Interviewer: Which surface of the target does this binder cover?

Designer: It lies across a set of strands, and some adjoining loop residues, on a YceI family protein from Leptospira. The surface mixes aromatic and aliphatic side chains with charged and polar ones. All the structures and outcomes we discuss come from computation, and none is a laboratory measurement.

Interviewer: The target sequence is: MKYFALLFLISGITFTSAIRSESKRWTVNSGKVYFKSESSLETITGEGMTVSGWVDGKSKQIYIEVNLKDLKTPNRLQTSHLHDNYLETGLYPLAIFSGSVSEIKEQGEVKATGSLELHGKKKENVSLTGNLKKDSGSLELLSYFTIKLEDYNIQVPQLLIMKINPEIQVKVKLSLISE

The starting antibody Fv is: VH: QVQLVQSGAEVKKPGSSVKVSCKASGGSIINLVISWVRQAPGQGLEWMGWIFLLEGATNYAQKFQGRVIITADESSNTAYMELNSLKSEDTAVYYCAKSNIPPGSTSPKSIQLEFEIWGQGTMVTVSS VL: DIVLTQTPLSLPVSLGDQASISCRSSQSLVNDFGDEVLHWYLQKPGQSPKLLIYKADWRESGVPDRFSGSGSGTDFTLKISRVEAEDLGVYFCSQDLNDPIATFGAGTKLELK

Folding the sequences together gives this model.
């Protein structure tokens, strides 16, 4: 009786935590991409919803693919220029980020380092950060970053150079599910 | 992990100035956005301004414009808030706090003022 | 300027209760990226504020999942599914829609009956 009570007290103070999600592969279930050019003369916003890819918790590899053909702005003419003149989505329909990630926690910061291919140009050594939260069996990712149009050979016509900020603010929101 | 440690409590006379320091560790202050927020005894929170040292940009709440100067020093990894022409109603706890700017951004307009990390606070008492 | 109105100002509870706190904005808090730029903090007696929820419904790292945020536009709610003793204190909402500059609600004191 006395020894059983002592064993209960000793065993009752030890806790083990299990590290999960590190060994899981997470697949993009849905995604949203937002972009904003914010100049002194004009703010231009846009969005797209066709995002696919995966993050592998074991290998720490990431591959994210954005189909740029559904990108839109509130103005139909701006949307046509976006596709035909800036991104040239008929020739370069995809933006692709691939690389490696930090440890994936079900809540908290995650970092990624890799390459971003956009407009047929691949930029190496791109570092991104994001935040993860768990939501009913899925993992939500939110990431903000900036791209420079010149890094991807995206030209701004001289007539528009005062209306378009060449530093484009980007927001990415992903829903990820485990395989 | 960024941490913010503030200078000690101060007692000041009306009409004088106070300069509170906020030392960062675990990250370089040049890459941080540091805000100052105060709280009078028994009162709510009041944002005073921010500094983004990388771009040399500051912004101040209208109420404090002309009385507050927010600076930062990269070599000491320290932000400062100076409040001039002190009045008894400036008696408060003064906090520094870190918020966000997206990677690669040089635009102050992309600053996000969710305050992730707070200093311990500095009590400033202005006796009249 | 954007005014945040919190209700109630005081919320007496028993441990284990569900708690719900409202924050209403004088104007929509949706920014150009479609973010709801409304954030929640807890301040315990004698302590600095601590970020709980950002952008309406994102839990900050280390915040227990019994805390949840919801709402859109002008009306926002913080919920605690099961109040624990460590949850007692004053809750503040904040916003940073324009410029940015920040404003705070007046606070809601969560206290034992």
């Amino acid at each position: 009786m006395k020894y059983f009570a002592l064993l209960f007290l000793i065993s009752g103070i030890t806790f083990t935590s299990a590290i999960r999600s590190e060994s899981k592969r997470w697949t993009v279930n849905s995604g949203k991409v937002y972009f904003k050019s914010e100049s002194s003369l004009e703010t231009i916003t846009g969005e797209g919803m066709t995002v696919s890819g995966w993050v592998d918790g074991k290998s720490k590899q990431i591959y994210i693919e954005v189909n740029l053909k559904d990108l839109k702005t509130p103005n139909r003419l701006q949307t046509s220029h976006l596709h035909d003149n800036y991104l040239e989505t008929g020739l370069y329909p995809l933006a692709i980020f691939s690389g490696s990630v930090s440890e994936i926690k079900e809540q908290g910061e995650v970092k990624a380092t890799g390459s971003l291919e956009l407009h047929g140009k691949k930029k190496e050594n791109v570092s991104l950060t994001g935040n993860l939260k768990k939501d009913s069996g899925s993992l939500e990712l939110l990431s903000y970053f900036t791209i420079k149009l010149e890094d991807y050979n995206i030209q701004v016509p001289q007539l528009l150079i005062m209306k378009i900020n060449p530093e484009i603010q980007v927001k990415v929101k992903l829903s990820l599910i485990s395989e | 992990q960024v941490q913010l440690v503030q200078s000690g409590a101060e007692v000041k006379k009306p009409g004088s100035s106070v300069k509170v320091s906020c030392k960062a560790s675990g990250g370089s202050i040049i890459n941080l956005v540091i805000s100052w927020v105060r709280q009078a005894p028994g009162q709510g929170l009041e944002w005073m301004g921010w500094i983004f040292l990388l771009e040399g940009a500051t912004n101040y709440a209208q109420k404090f414009q002309g009385r507050v100067i927010i600076t930062a020093d990269e070599s000491s990894n320290t932000a400062y808030m100076e409040l001039n022409s002190l009045k008894s109603e400036d008696t408060a706890v003064y906090y520094c706090a870190k918020s966000n700017i997206p990677p690669g951004s040089t635009s102050p307009k992309s600053i996000q003022l969710e305050f992730e990390i707070w200093g311990q606070g500095t009590m400033v008492t202005v006796s009249s | 300027d954007i005014v945040l109105t919190q209700t109630p100002l005081s919320l007496p509870v028993s441990l284990g209760d569900q708690a719900s706190i409202s924050c209403r904005s004088s104007q929509s808090l949706v920014n150009d990226f479609g973010d709801e730029v409304l954030h929640w903090y807890l301040q315990k007696p004698g302590q600095s504020p601590k970020l709980l929820i950002y952008k309406a419904d994102w839990r900050e790292s280390g915040v227990p999942d019994r805390f949840s945020g919801s709402g859109s536009g002008t009306d926002f709610t913080l919920k605690i599914s099961r109040v624990e003793a460590e949850d007692l204190g004053v809750y503040f909402c904040s916003q940073d829609l324009n410029d940015p500059i920040a404003t705070f609600g007046a606070g809601t004191k969560l206290e034992l009956k």

How do we refer to their residues?

Designer: H: marks the heavy chain, L: the light chain, and target residues have no prefix. Numbering runs sequentially along each chain, without an antibody scheme. The starting design is the current lead until a candidate improves on it.

Interviewer: What happens with H:Q112->H?

Designer: The calculation strongly disfavors it. This CDR-H3 glutamine only grazes Y144, yet with histidine there is no reliable predicted pose. So small a contact doesn't explain the loss. The glutamine may help shape the loop, and it stays.

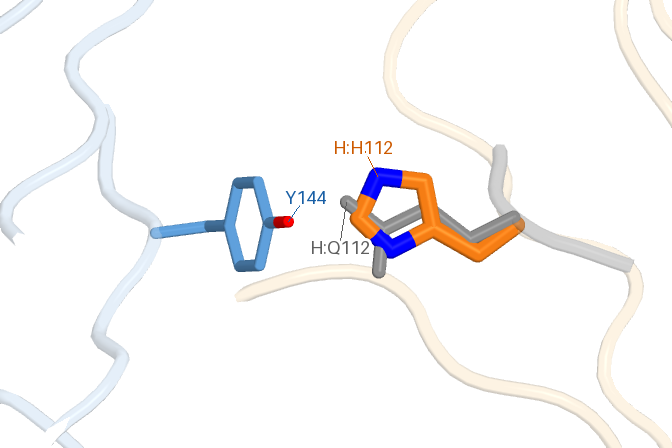
H:Q112->H is overlaid on the earlier pose near Y144, with the old side chain gray, the new one orange and the target blue. These views use one predicted model apiece and draw its polar contacts as dashes; only those that persist from model to model count as bonds in the text.

Interviewer: And L:D57->Y, in CDR-L2?

Designer: The prediction is about level with the current lead. Aspartate makes a salt bridge and a backbone hydrogen bond with K133, whereas tyrosine just brushes it. Elsewhere, H:P103 gains packing against L128. Either the charge pair matters little or that gain offsets it. The substitution isn't kept.

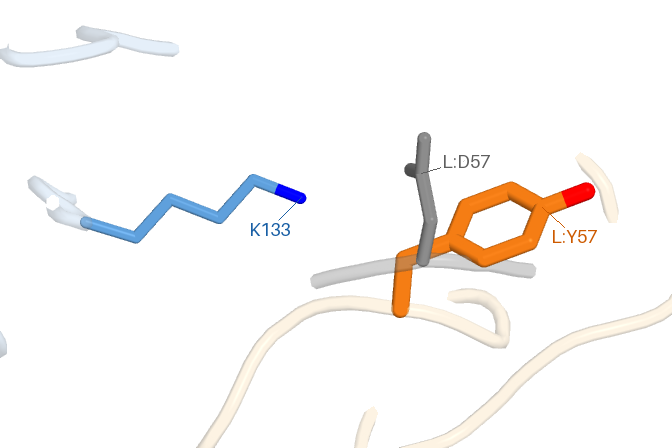
L:D57->Y is shown beside target K133.

Interviewer: How does H:S110->A/L:K55->Y do?

Designer: It comes out ahead in the prediction and becomes the current lead. In CDR-H3, serine rests against Q169, and alanine makes lighter contact. In CDR-L2, lysine and tyrosine both pack against Y144. An aromatic ring may suit that neighbor better than a flexible, charged chain, but the substitutions arrive together, so neither can take the credit alone.

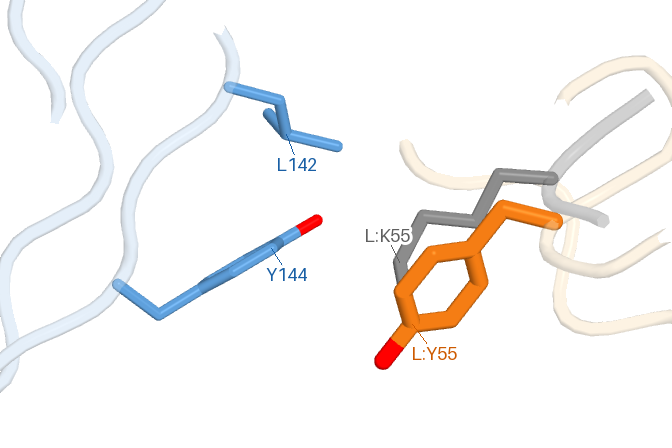
L:K55->Y is shown with target L142 and Y144.

Interviewer: What about H:P103->D/H:G104->R?

Designer: That pair falls far behind, and the calculation cannot place the binder with confidence. In the current lead, the CDR-H3 proline lies against L128 and T129 and forms a backbone-to-backbone hydrogen bond with T146. The glycine skims T146 and E167. Proline restrains a backbone and glycine permits unusual turns, so replacing both with charged residues could disturb the loop's fit. Both originals remain.

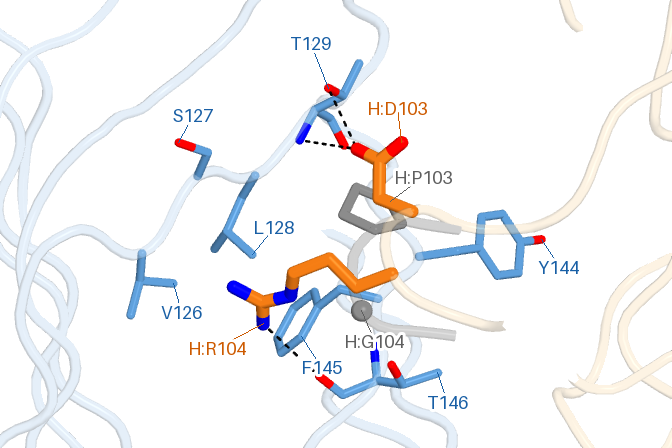
H:P103->D/H:G104->R is shown with target residues including L128, T129 and T146.

Interviewer: Suppose the candidate is L:F33->Y/L:D57->Y.

Designer: It is heavily disfavored by the calculation and dropped, with no trustworthy pose. L:F33, in CDR-L1, normally nestles among Y34, F35, K36, Y144, Q169, V170 and K171, with a backbone hydrogen bond to K171. L:D57 pairs with K133. Since L:D57->Y alone made little difference in the starting design, suspicion falls on the phenylalanine substitution.

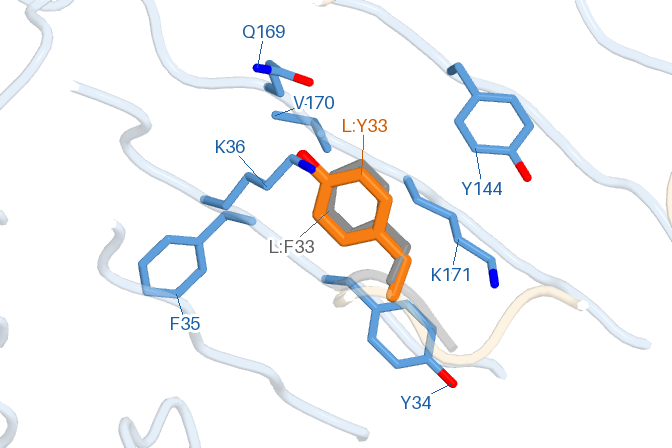
L:F33->Y is overlaid on the earlier pose among target residues including Y34, Y144 and K171.

Interviewer: What does H:P103->T do?

Designer: It comes out behind, so proline stays. Threonine keeps the L128 contact and the backbone bond to T146 but loses the packing on T129. H:G104 and H:S105 gain backbone hydrogen bonds to T146, and H:S105 also bonds to E167. These don't compensate, which suggests that proline's shape or rigidity is worth more here than extra polar contacts.

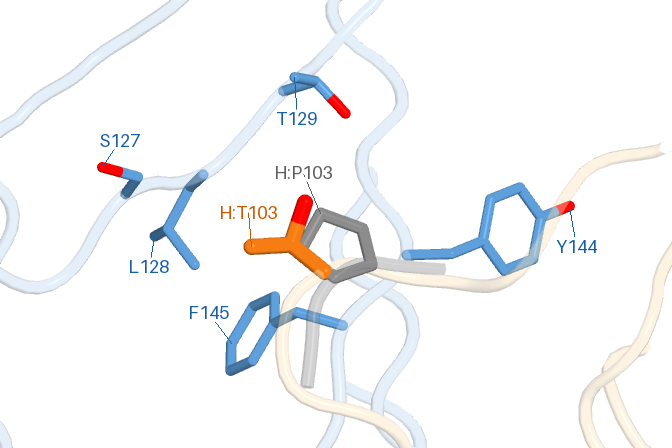
H:P103->T is shown with target residues including L128, T129 and F145.

Interviewer: And L:F33->Y by itself?

Designer: The prediction puts it far behind, without a dependable pose, and it is discarded. The only addition is a hydroxyl on the ring. I infer that the niche around Y34, Y144 and K171 lacks room for it or a partner to bond with. This substitution would be enough to account for the earlier loss alongside L:D57->Y.

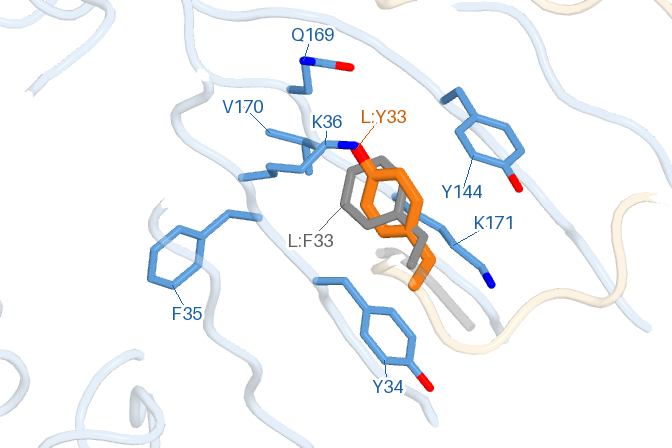
L:F33->Y is shown with target residues including Y34, F35, Y144 and K171.

Interviewer: Where does H:P103->V/L:Y54->G land?

Designer: Far behind the current lead, which stays as it is. The predicted binding arrangement becomes uncertain. Valine is hydrophobic but lacks the proline ring that sits against L128 and T129. Glycine removes a framework tyrosine that hydrogen-bonds to N131. Either could be responsible, though every candidate replacing H:P103 so far is disfavored.

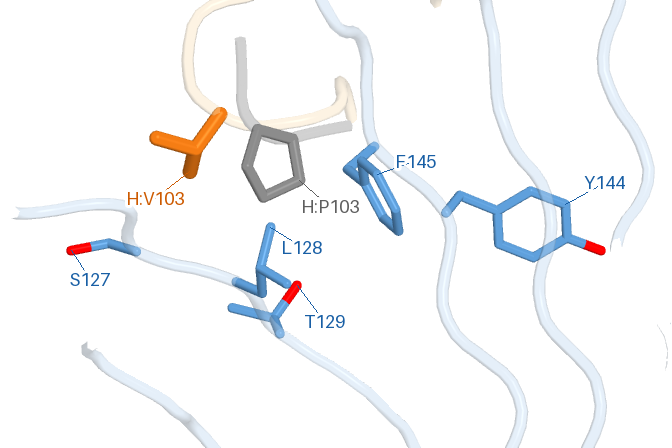
H:P103->V is overlaid on the earlier pose near target L128, T129 and F145.

Interviewer: What comes of L:G34->E?

Designer: The calculation favors it, and it joins the current lead. Glycine at this CDR-L1 position hardly reaches K171. Glutamate forms a salt bridge with K32, and both hydrogen-bonds to and packs against target Y34. It does approach the negatively charged E47, but an unfavorable proximity between L:D32 and E38 disappears. The new contacts seem to outweigh the added repulsion.

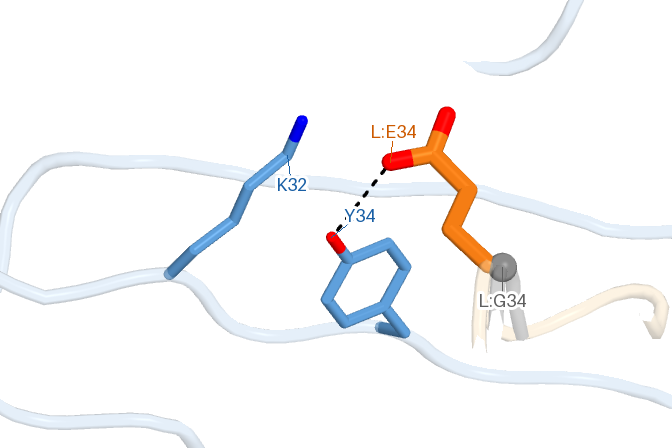
L:G34->E is shown with target K32 and Y34.

Interviewer: Does L:S61->D change anything?

Designer: The predicted standing is essentially unchanged. Serine in CDR-L2 lightly touches Q107, while aspartate rests against G108 in the same target loop. It gains no salt bridge, and trading one peripheral contact for another seems to offer little. Serine is retained.

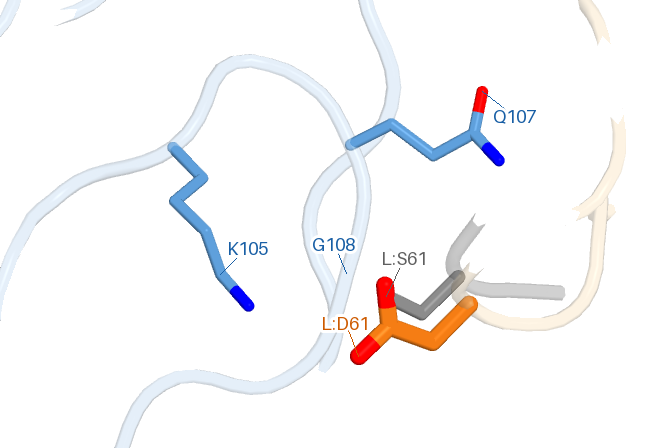
L:S61->D is shown with target K105, Q107 and G108.

Interviewer: How about L:Y54->F?

Designer: This candidate is favored by the calculation and takes over as the current lead. Removing the hydroxyl gives up the hydrogen bond to N131, and the ring packs against that residue instead. A hydrogen bond at an interface must repay the cost of shedding water, and perhaps this one doesn't. Keeping the ring may be what matters, although the glycine candidate also altered H:P103 and can't establish that.

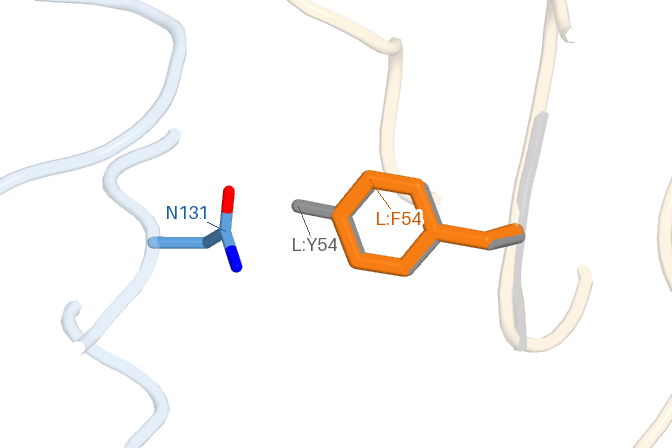
L:Y54->F is shown beside target N131.

Interviewer: What is the result for L:E60->Y?

Designer: It roughly ties in the prediction, so glutamate stays. Both residues make a backbone hydrogen bond from CDR-L2 to Q107. A main-chain contact can survive a very different side chain, which probably explains the tolerance.

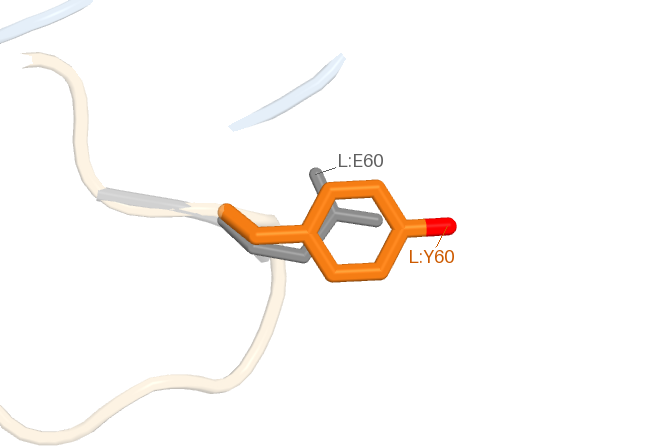
L:E60->Y is shown with no target residue close enough to be drawn.

Interviewer: And L:D35->K/L:R59->I?

Designer: The pair comes out far behind and isn't adopted. In CDR-L1, aspartate forms a salt bridge with K171 and a hydrogen bond with Y144, packing against both. Lysine keeps only the Y144 packing. In CDR-L2, isoleucine still touches Q107 but loses arginine's hydrogen bond to it.

The effects spread: L:E34 loses its bridge to K32 and L:D32 its contact with T45, while L:D57 gains a backbone bond to K133. Reversing the charge beside K171 is a plausible cause, but this pair doesn't isolate it.

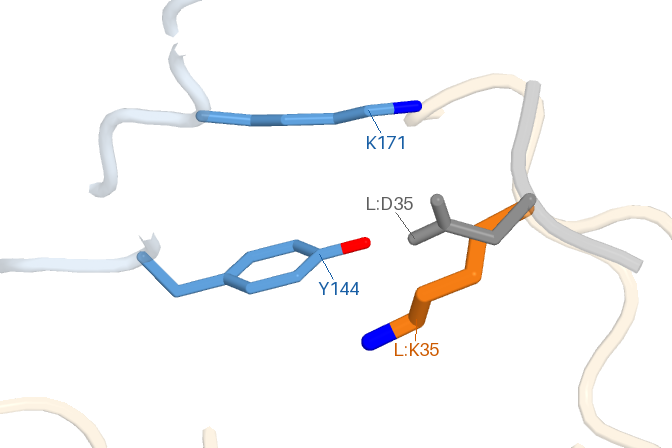
L:D35->K is shown with target Y144 and K171.

Interviewer: What does the prediction make of H:S105->T?

Designer: It is neither favored nor disfavored, and serine stays. The serine in CDR-H3 packs against T146. Threonine makes a backbone hydrogen bond to it, as does the neighboring H:G104. As with H:P103->T, extra bonds to T146 bring no predicted improvement.

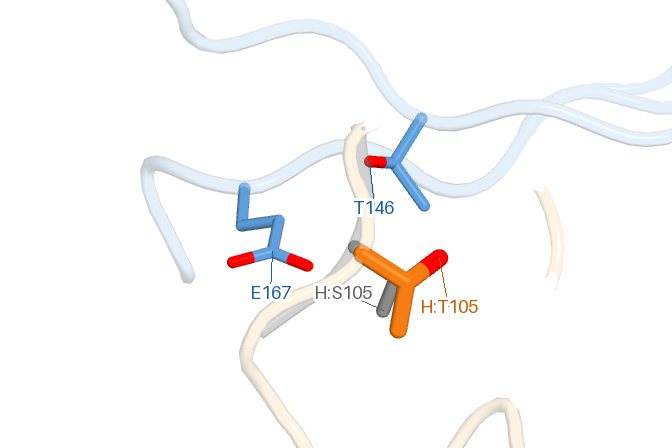
H:S105->T is shown with target T146 and E167.

Interviewer: Which design is best overall?

Designer: The one carrying H:S110->A/L:G34->E/L:Y54->F/L:K55->Y. It comes out far ahead of the start, with a confidently predicted interface.

Its sequence is: VH: QVQLVQSGAEVKKPGSSVKVSCKASGGSIINLVISWVRQAPGQGLEWMGWIFLLEGATNYAQKFQGRVIITADESSNTAYMELNSLKSEDTAVYYCAKSNIPPGSTSPKAIQLEFEIWGQGTMVTVSS VL: DIVLTQTPLSLPVSLGDQASISCRSSQSLVNDFEDEVLHWYLQKPGQSPKLLIFYADWRESGVPDRFSGSGSGTDFTLKISRVEAEDLGVYFCSQDLNDPIATFGAGTKLELK

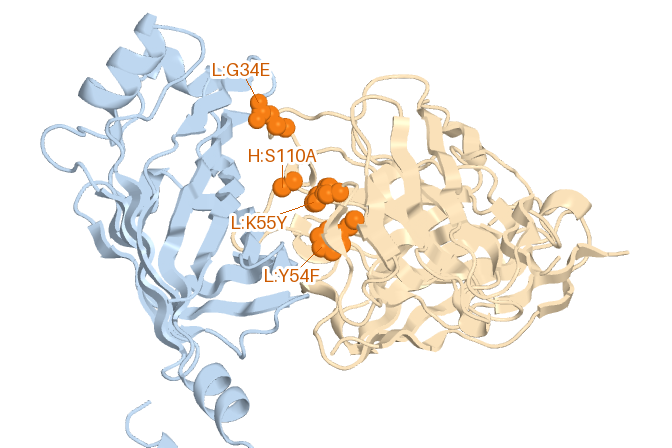
The final complex shows the target in pale blue, the binder in pale orange and side chains that differ from the start as orange spheres.

Interviewer: What does this target want from a binder?

Designer: The predictions favor phenylalanine at L:33, in the niche by Y34, Y144 and K171, with acidic neighbors: L:E34 for K32 and L:D35 for K171. They favor proline at H:103, against L128 and bonded to the backbone of T146, and phenylalanine over tyrosine at L:54, against N131. Tyrosine at L:55, over L142 and Y144, is favored together with alanine at H:110. L:W58 packs broadly across N131 to K133 and E140 to L142, though no candidate tests it.

The substitutions at L:57, L:60, L:61 and H:105 make little predicted difference. The calculations argue against a hydroxyl on L:F33, histidine at H:112 and replacing H:P103. They also disfavor lysine at L:35 combined with isoleucine at L:59. On this surface they appear to reward close fit and well-placed charges more than additional hydrogen bonds.